Changes to a minibinder against methylated-DNA--protein-cysteine methyltransferase

The target is methylated-DNA--protein-cysteine methyltransferase from Betaproteobacteria.

Target sequence: MPRPDQYPEYQAVIATPVGPIGLAADGDVLVRLDFLPESLPLRPTQSAILREVERQLHAWFADPDVVFDIPWRADGSPHQQRVWQAIYAIGVGKTRTYAEIAHEVGSVARAVGGACGMNPIPIIIPCHRVVAANGLGGFNANRNGRDWLPIKRWLLTHEMQDLFAGESRGA

Starting binder sequence: DDDDLDPETYRYFAKAVYEAVMFMPDEEGKESFKKLKKKGLSLKRFKKILDLLAEYHGSVIEDNYKKYKKLFKQ

The predicted pose of the binder on its target:
Amino acid sequence: MPRPDQYPEYQAVIATPVGPIGLAADGDVLVRLDFLPESLPLRPTQSAILREVERQLHAWFADPDVVFDIPWRADGSPHQQRVWQAIYAIGVGKTRTYAEIAHEVGSVARAVGGACGMNPIPIIIPCHRVVAANGLGGFNANRNGRDWLPIKRWLLTHEMQDLFAGESRGA
Amino acid sequence: DDDDLDPETYRYFAKAVYEAVMFMPDEEGKESFKKLKKKGLSLKRFKKILDLLAEYHGSVIEDNYKKYKKLFKQ
Repeated sequence: MPRPDQYPEYQAVIATPVGPIGLAADGDVLVRLDFLPESLPLRPTQSAILREVERQLHAWFADPDVVFDIPWRADGSPHQQRVWQAIYAIGVGKTRTYAEIAHEVGSVARAVGGACGMNPIPIIIPCHRVVAANGLGGFNANRNGRDWLPIKRWLLTHEMQDLFAGESRGA
Repeated sequence: DDDDLDPETYRYFAKAVYEAVMFMPDEEGKESFKKLKKKGLSLKRFKKILDLLAEYHGSVIEDNYKKYKKLFKQ
């Protein structure tokens, strides 16, 4: 069964180029963003915060240089918070390795990988920008549910296309 | 020296190199680079593209340069 059925019901499920995305807010603050199986039915946004999240996500899927301006909260351990902050600082089109993040936050690569998997709001906390030392090749990152490799590949490629066209990234 | 390639051909090589280094297993990547070499990708252009990619993350890209540069030394 998909991991999303282990959580409170998503308040919205929106269509995106990487499949359905489930969203949940706590009051006016985004707290959940999950990639969902293709079989899940869509559910329109019904709150001001989630309509705004949907608008900004669609804008970002059209243009990876869009900067999110969404109030969010990601609850977690002190270690998770250090990892998520380091990941949040990774700029569009850039990647870091798990080992590089681990060195920065005083951890080990496997523990960083665990914290990435617990990221409650991917894309906004851009865990797709954290890769193994050999990139994504020769390893299937997820075989027990939604396969993250195609999504991660799509997100990374989306962010690089303007760079290959000779367009500079903003500061 | 191939730095004067038209922008469309440059984009093709840059994207193909990126996809090979980031998403392909080593043997698939090696075959992809052999095909790119046949299409005119020189060692100089390959290194320039990898230098661009390395501005975003060095260790992954530098390992791939070491791994594949000998394919272009023929």

All structures and binding outcomes described here are computed predictions, not measurements.

1. Consider glutamine in place of the binder's Val21 and phenylalanine in place of its Asp63, a pair predicted to worsen binding. Originally Val21, in helix 1, just brushes target Asn134, and Asp63, in helix 4, brushes target Ala133. The mutant cannot be placed reliably on the target, so there are no new contacts to read and no way to divide the blame. The starting design remains the current lead.

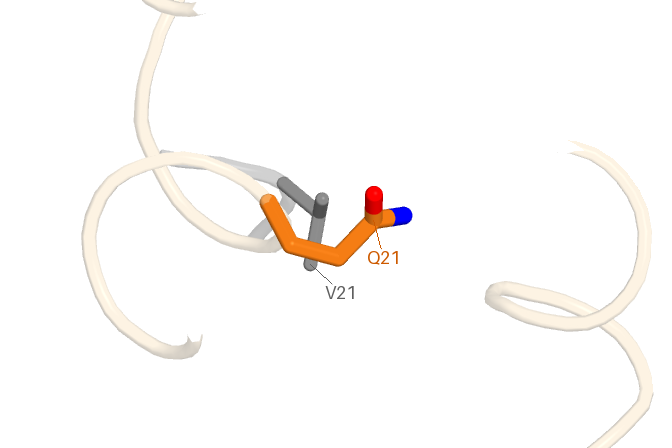
Glutamine in place of binder Val21, with the old side chain gray and the new one orange; target residues, blue in the close-ups, are too distant to appear here. Only one of the repeated predictions is pictured each time, with dashes for its possible hydrogen bonds; a bond that most other predictions lack is treated as absent in the text.

2. My guess from the modelling is that arginine in place of both Gly29 and Tyr56 strengthens binding greatly. In helix 3, Tyr56 rests against target Gly93, Lys94 and Leu163. Arg56 keeps those neighbours, reaches target Met160, forms a salt bridge with target Asp162 and makes a backbone-to-backbone hydrogen bond with target Thr95. Arginine seems to suit this spot because its long stem can pack while its tip pairs with the acid. In helix 2, Arg29 grazes target Asn134 where glycine had no stable contact, and elsewhere binder Tyr10 gains target Gly166. Position 56 looks the likelier source of the gain, but neither change is tested alone. Both are carried forward.

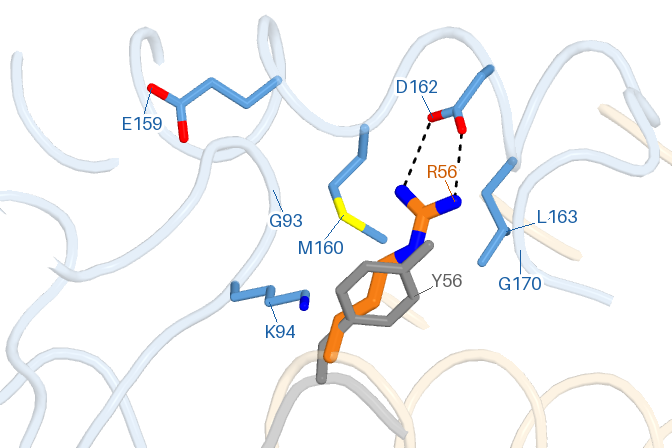
Arginine in place of binder Tyr56, with target residues including Gly93, Lys94, Met160, Asp162 and Leu163.

3. Relative to the current lead, valine in place of Arg11 with methionine in place of Arg56 makes a far poorer predicted binder. Arg11, in helix 1, lies against target Phe164, which a short valine may not reach, and methionine has no charge to offer target Asp162. Either loss could matter, but the mutant has no trustworthy bound pose in which to check. Both arginines stay.

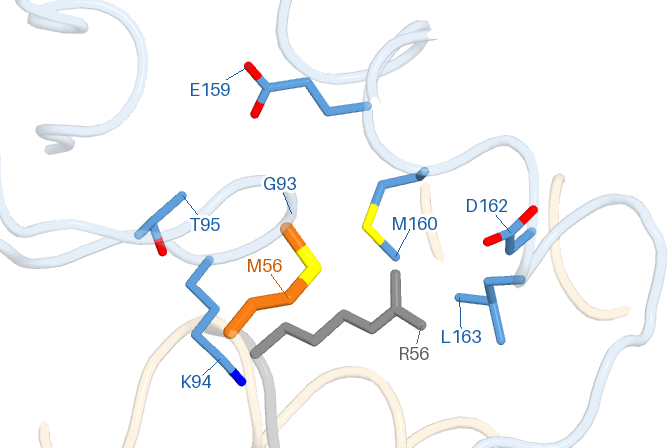
Methionine in place of binder Arg56, near target Thr95, Met160, Asp162 and Leu163.

4. Predicted affinity with isoleucine in place of Met22 is severely compromised. Both residues, in helix 1, only skim target Gly135 and Leu136, so the contacts do not explain the drop. Perhaps a side chain that branches beside the backbone fits this helical site less well than flexible methionine. Met22 is kept.

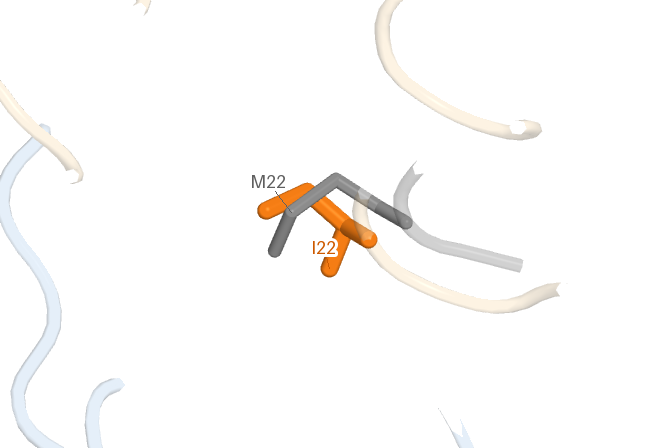
Isoleucine in place of binder Met22, with no target residue near enough to draw.

5. Consider leucine in place of Met24, which is predicted to improve binding. Neither side chain makes a lasting target contact from this binder loop, but binder Arg29 now hydrogen-bonds to the backbone of target Asn134. I suspect an indirect effect, with leucine settling the loop between helices 1 and 2. This mutant becomes the current lead.

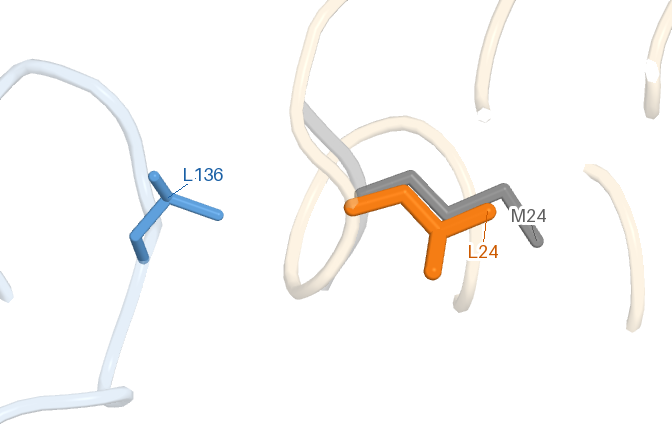
Leucine in place of binder Met24, with target Leu136.

6. My reading of the prediction is that isoleucine in place of Val60 leaves binding about the same. Valine, in helix 4, lightly touches target Thr97, Val131, Ala132, Ala133 and Gly135. The larger isoleucine sits more firmly on Thr97 and Val131, and binder His57 picks up target Lys94. The extra packing brings no evident benefit, and Val60 stays.

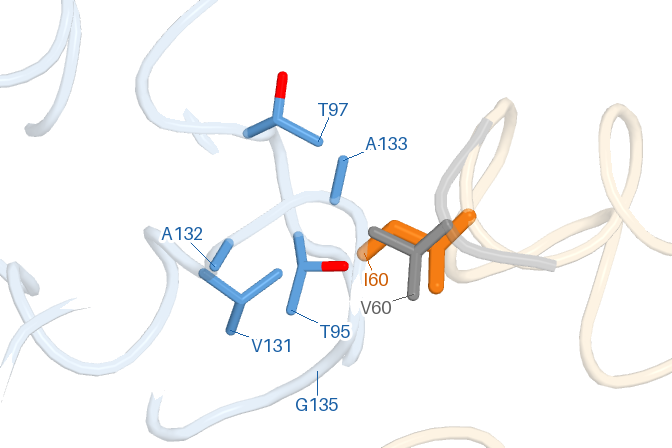
Isoleucine in place of binder Val60, beside target Thr95, Thr97, Val131, Ala132, Ala133 and Gly135.

7. Compared with the current lead, isoleucine in place of Tyr10 with tyrosine in place of Arg56 is expected to bind far more weakly. Tyr10, in helix 1, lies on target Phe164 and Gly166, whereas Ile10 finds no steady partner. Tyr56 keeps the backbone bond to target Thr95 and the packing on target Gly93 and Leu163. It avoids arginine's like-charge encounter with target Arg169, but gives up the salt bridge to target Asp162. Binder Tyr18 also loses target Thr157, and binder Leu53 loses target Leu163. Both changes may contribute, and neither is kept.

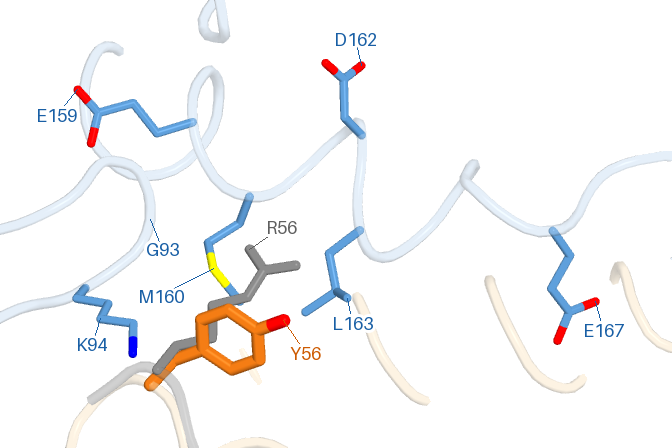
Tyrosine in place of binder Arg56, with target residues including Gly93, Met160, Asp162 and Leu163.

8. Computed affinity with arginine in place of Lys15 is essentially unaltered. Either side chain leans from helix 1 onto target Phe164, which suggests that their shared hydrocarbon stem matters more than the type of positive tip. The current lead keeps lysine.

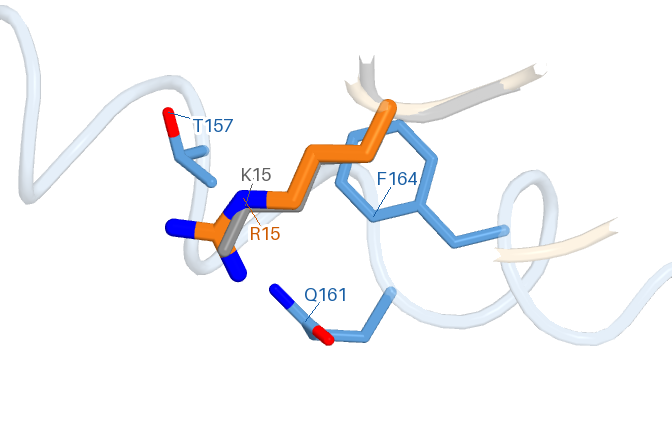
Arginine in place of binder Lys15, near target Thr157, Gln161 and Phe164.

9. Consider leucine in place of Met22, which sharply worsens modelled binding. In the current lead, Met22 makes a backbone-to-backbone hydrogen bond with target Leu136. Leu22 merely grazes target Gly135 and Leu136, and binder Tyr10 slips off target Phe164. Since isoleucine also fares badly, hydrophobicity and similar size appear insufficient, and branching beside the backbone cannot be the whole problem. Methionine stays.

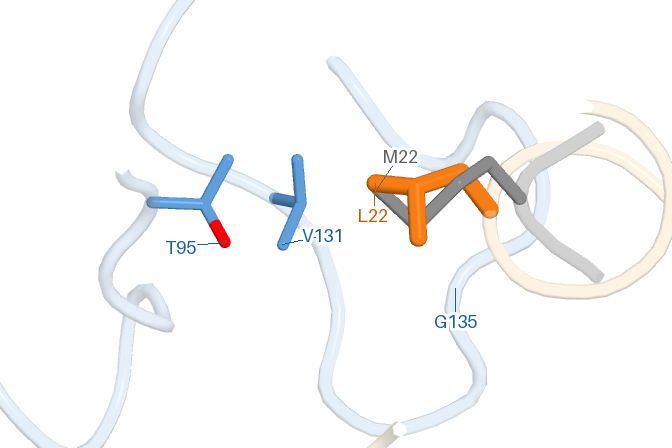
Leucine in place of binder Met22, with target Thr95, Val131 and Gly135.

10. Going by the prediction, I expect lysine in place of Arg56 with tryptophan in place of Val60 to weaken binding. Lys56 retains the charge but trades arginine's packing, its bond to target Thr95 and its salt bridge for a backbone hydrogen bond to target Lys94. Trp60 engages much more than valine, hydrogen-bonding to target Thr95 and covering target Thr97, Val131 and Ala133 through Gly135. Binder His57 gains hydrogen bonds to target Gly93 and Thr95, but binder Tyr10, Tyr18 and Ser59 lose target Phe164, Thr157 and Glu100, respectively. The new contacts apparently do not repay the old ones, and both changes are dropped.

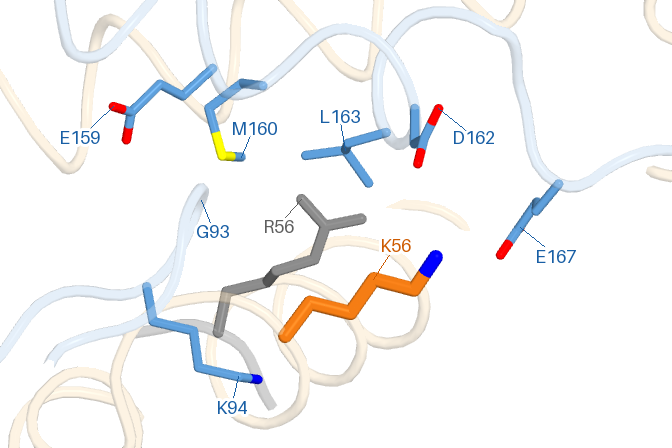
Lysine in place of binder Arg56, near target Gly93, Lys94, Asp162 and Leu163.

11. Relative to the current lead, isoleucine in place of Tyr10 with glycine in place of Arg29 gives a much poorer binder in the prediction. Ile10 again abandons target Phe164 and Gly166, and Gly29 loses the hydrogen bond to the backbone of target Asn134. Binder Ala14 also leaves Phe164, while binder Leu52 and Val60 gain packing on target Leu163 and Ala133, respectively. Separate anchor points disappear together, so I cannot assign the cost to one. The current lead stands.

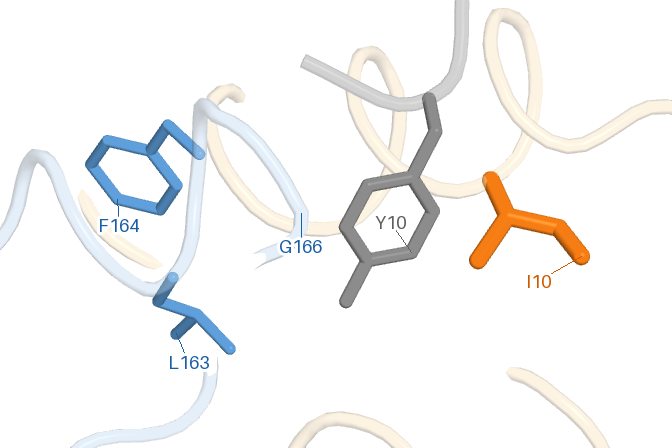
Isoleucine in place of binder Tyr10, with target Leu163, Phe164 and Gly166.

12. Modelled affinity with serine in place of Ala14 and leucine in place of Met22 is badly compromised. Ala14, in helix 1, sits against target Phe164, while the more polar serine only brushes it and target Leu163. Leu22 again lacks the backbone bond to target Leu136, and binder Arg56 loses its packing on Leu163. Leu22 alone already causes a large predicted drop, so this says little about serine. Neither change is adopted.

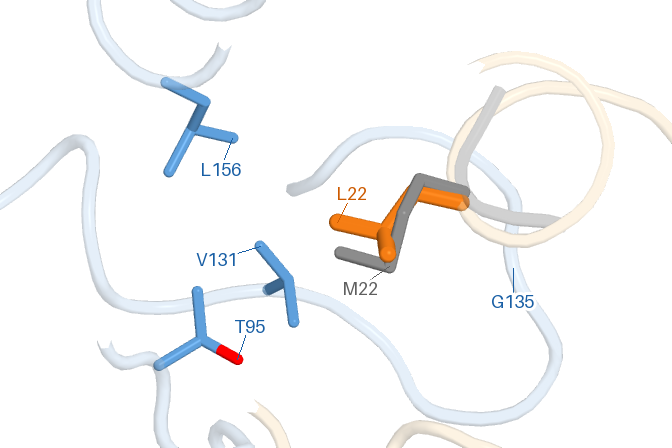
Leucine in place of binder Met22, with target Thr95, Val131, Gly135 and Leu156.

13. Consider leucine in place of Ala14 and asparagine in place of Asp63, which together leave predicted binding about where it is. Leu14 keeps target Phe164 and extends to target Leu163, while position 63 has no stable target contact either way. Binder Arg11 gains target Gly166, but binder Tyr10 loses Phe164 and binder Leu53 loses Leu163. Leucine may simply take over surface that its neighbours already cover. The current lead is retained.

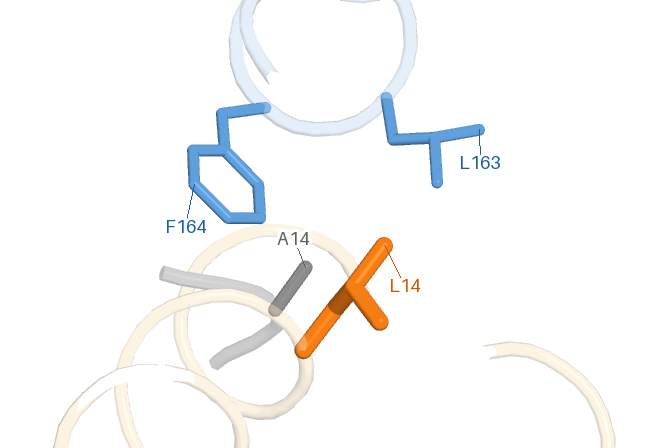
Leucine in place of binder Ala14, beside target Leu163 and Phe164.

14. My guess from the computed result is that leucine in place of Met22 with glycine in place of Leu24 weakens binding greatly. Here Leu22 keeps the backbone bond to target Leu136, and position 24 still has no steady target contact. Binder Phe23 gains a backbone hydrogen bond to target Arg153, binder Leu52 and Val60 gain target Leu163 and Ala133, and binder Tyr10 loses target Phe164. These contacts hardly explain so large a fall. Glycine may loosen the loop, but Leu22 is costly even without it, and neither is kept.

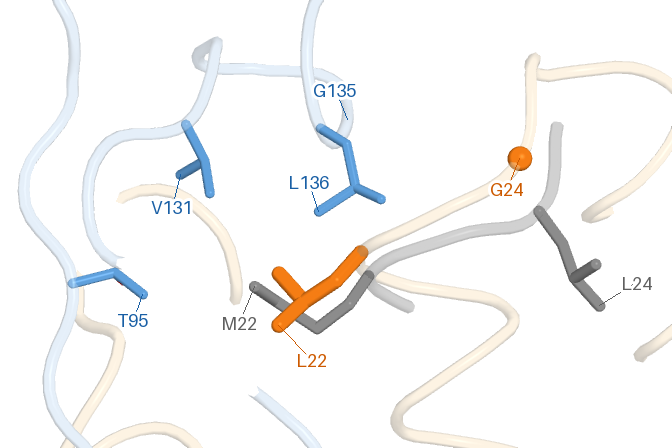
Leucine in place of binder Met22 and glycine in place of binder Leu24, with target Thr95, Val131, Gly135 and Leu136.

15. Against the current lead, phenylalanine in place of Met22 makes a poorer predicted binder. Phe22 preserves the backbone bond to target Leu136 and adds packing on target Val131. Binder His57 gains target Lys94, but binder Arg29 loses its bond to target Asn134. The ring costs less than leucine or isoleucine, yet all three trail methionine, suggesting that the site prefers a slender, flexible side chain. Met22 stays.

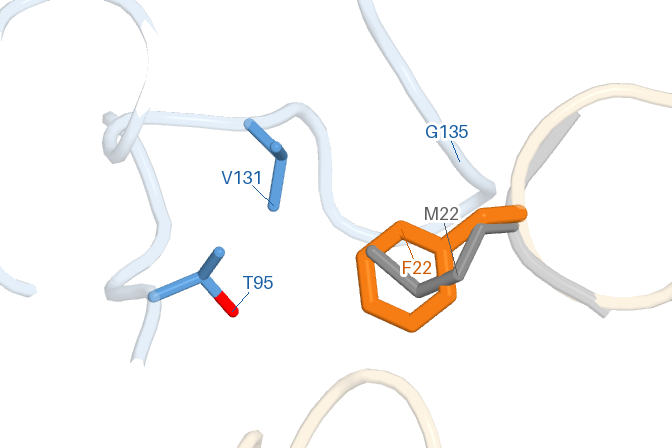
Phenylalanine in place of binder Met22, with target Thr95, Val131 and Gly135.

The best design overall is mutant 5, carrying leucine in place of Met24 and arginine in place of both Gly29 and Tyr56. It is predicted to bind far better than the starting design, and its interface is modelled with confidence.

Final binder sequence: DDDDLDPETYRYFAKAVYEAVMFLPDEERKESFKKLKKKGLSLKRFKKILDLLAERHGSVIEDNYKKYKKLFKQ

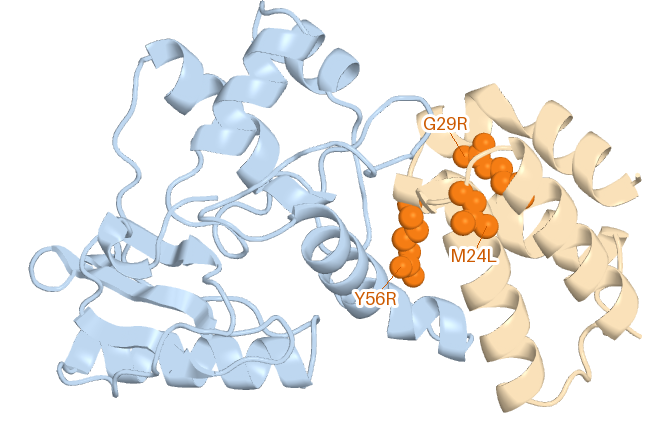
The whole final complex, with the target pale blue, the binder pale orange and the side chains that differ from the start as orange spheres.

The predictions favor a binder that surrounds target Phe164 with rings and hydrocarbon from helix 1, here Tyr10, Arg11, Ala14, Lys15 and Tyr18. Position 15 accepts arginine too, and position 14 appears to tolerate leucine. Binder Tyr18 extends this patch to target Thr157 and Met160, binder Phe23 to target Arg153 and Leu156, and binder Leu53 to target Leu163. At binder position 56 they favor arginine, which combines packing with a salt bridge to target Asp162, although every comparison there includes a second change.

Along the target's loops, they favor methionine at binder position 22 beside target Leu136, leucine at 24, and probably arginine at 29 to reach target Asn134. Binder His57 and Ser59 add hydrogen bonds to target Thr95 and Glu100. The clearest thing to avoid is a branched or aromatic replacement for Met22, followed by combinations that remove Tyr10 or Arg56. Extra bulk at binder position 14 or 60 adds contacts but brings no predicted gain in these mutants.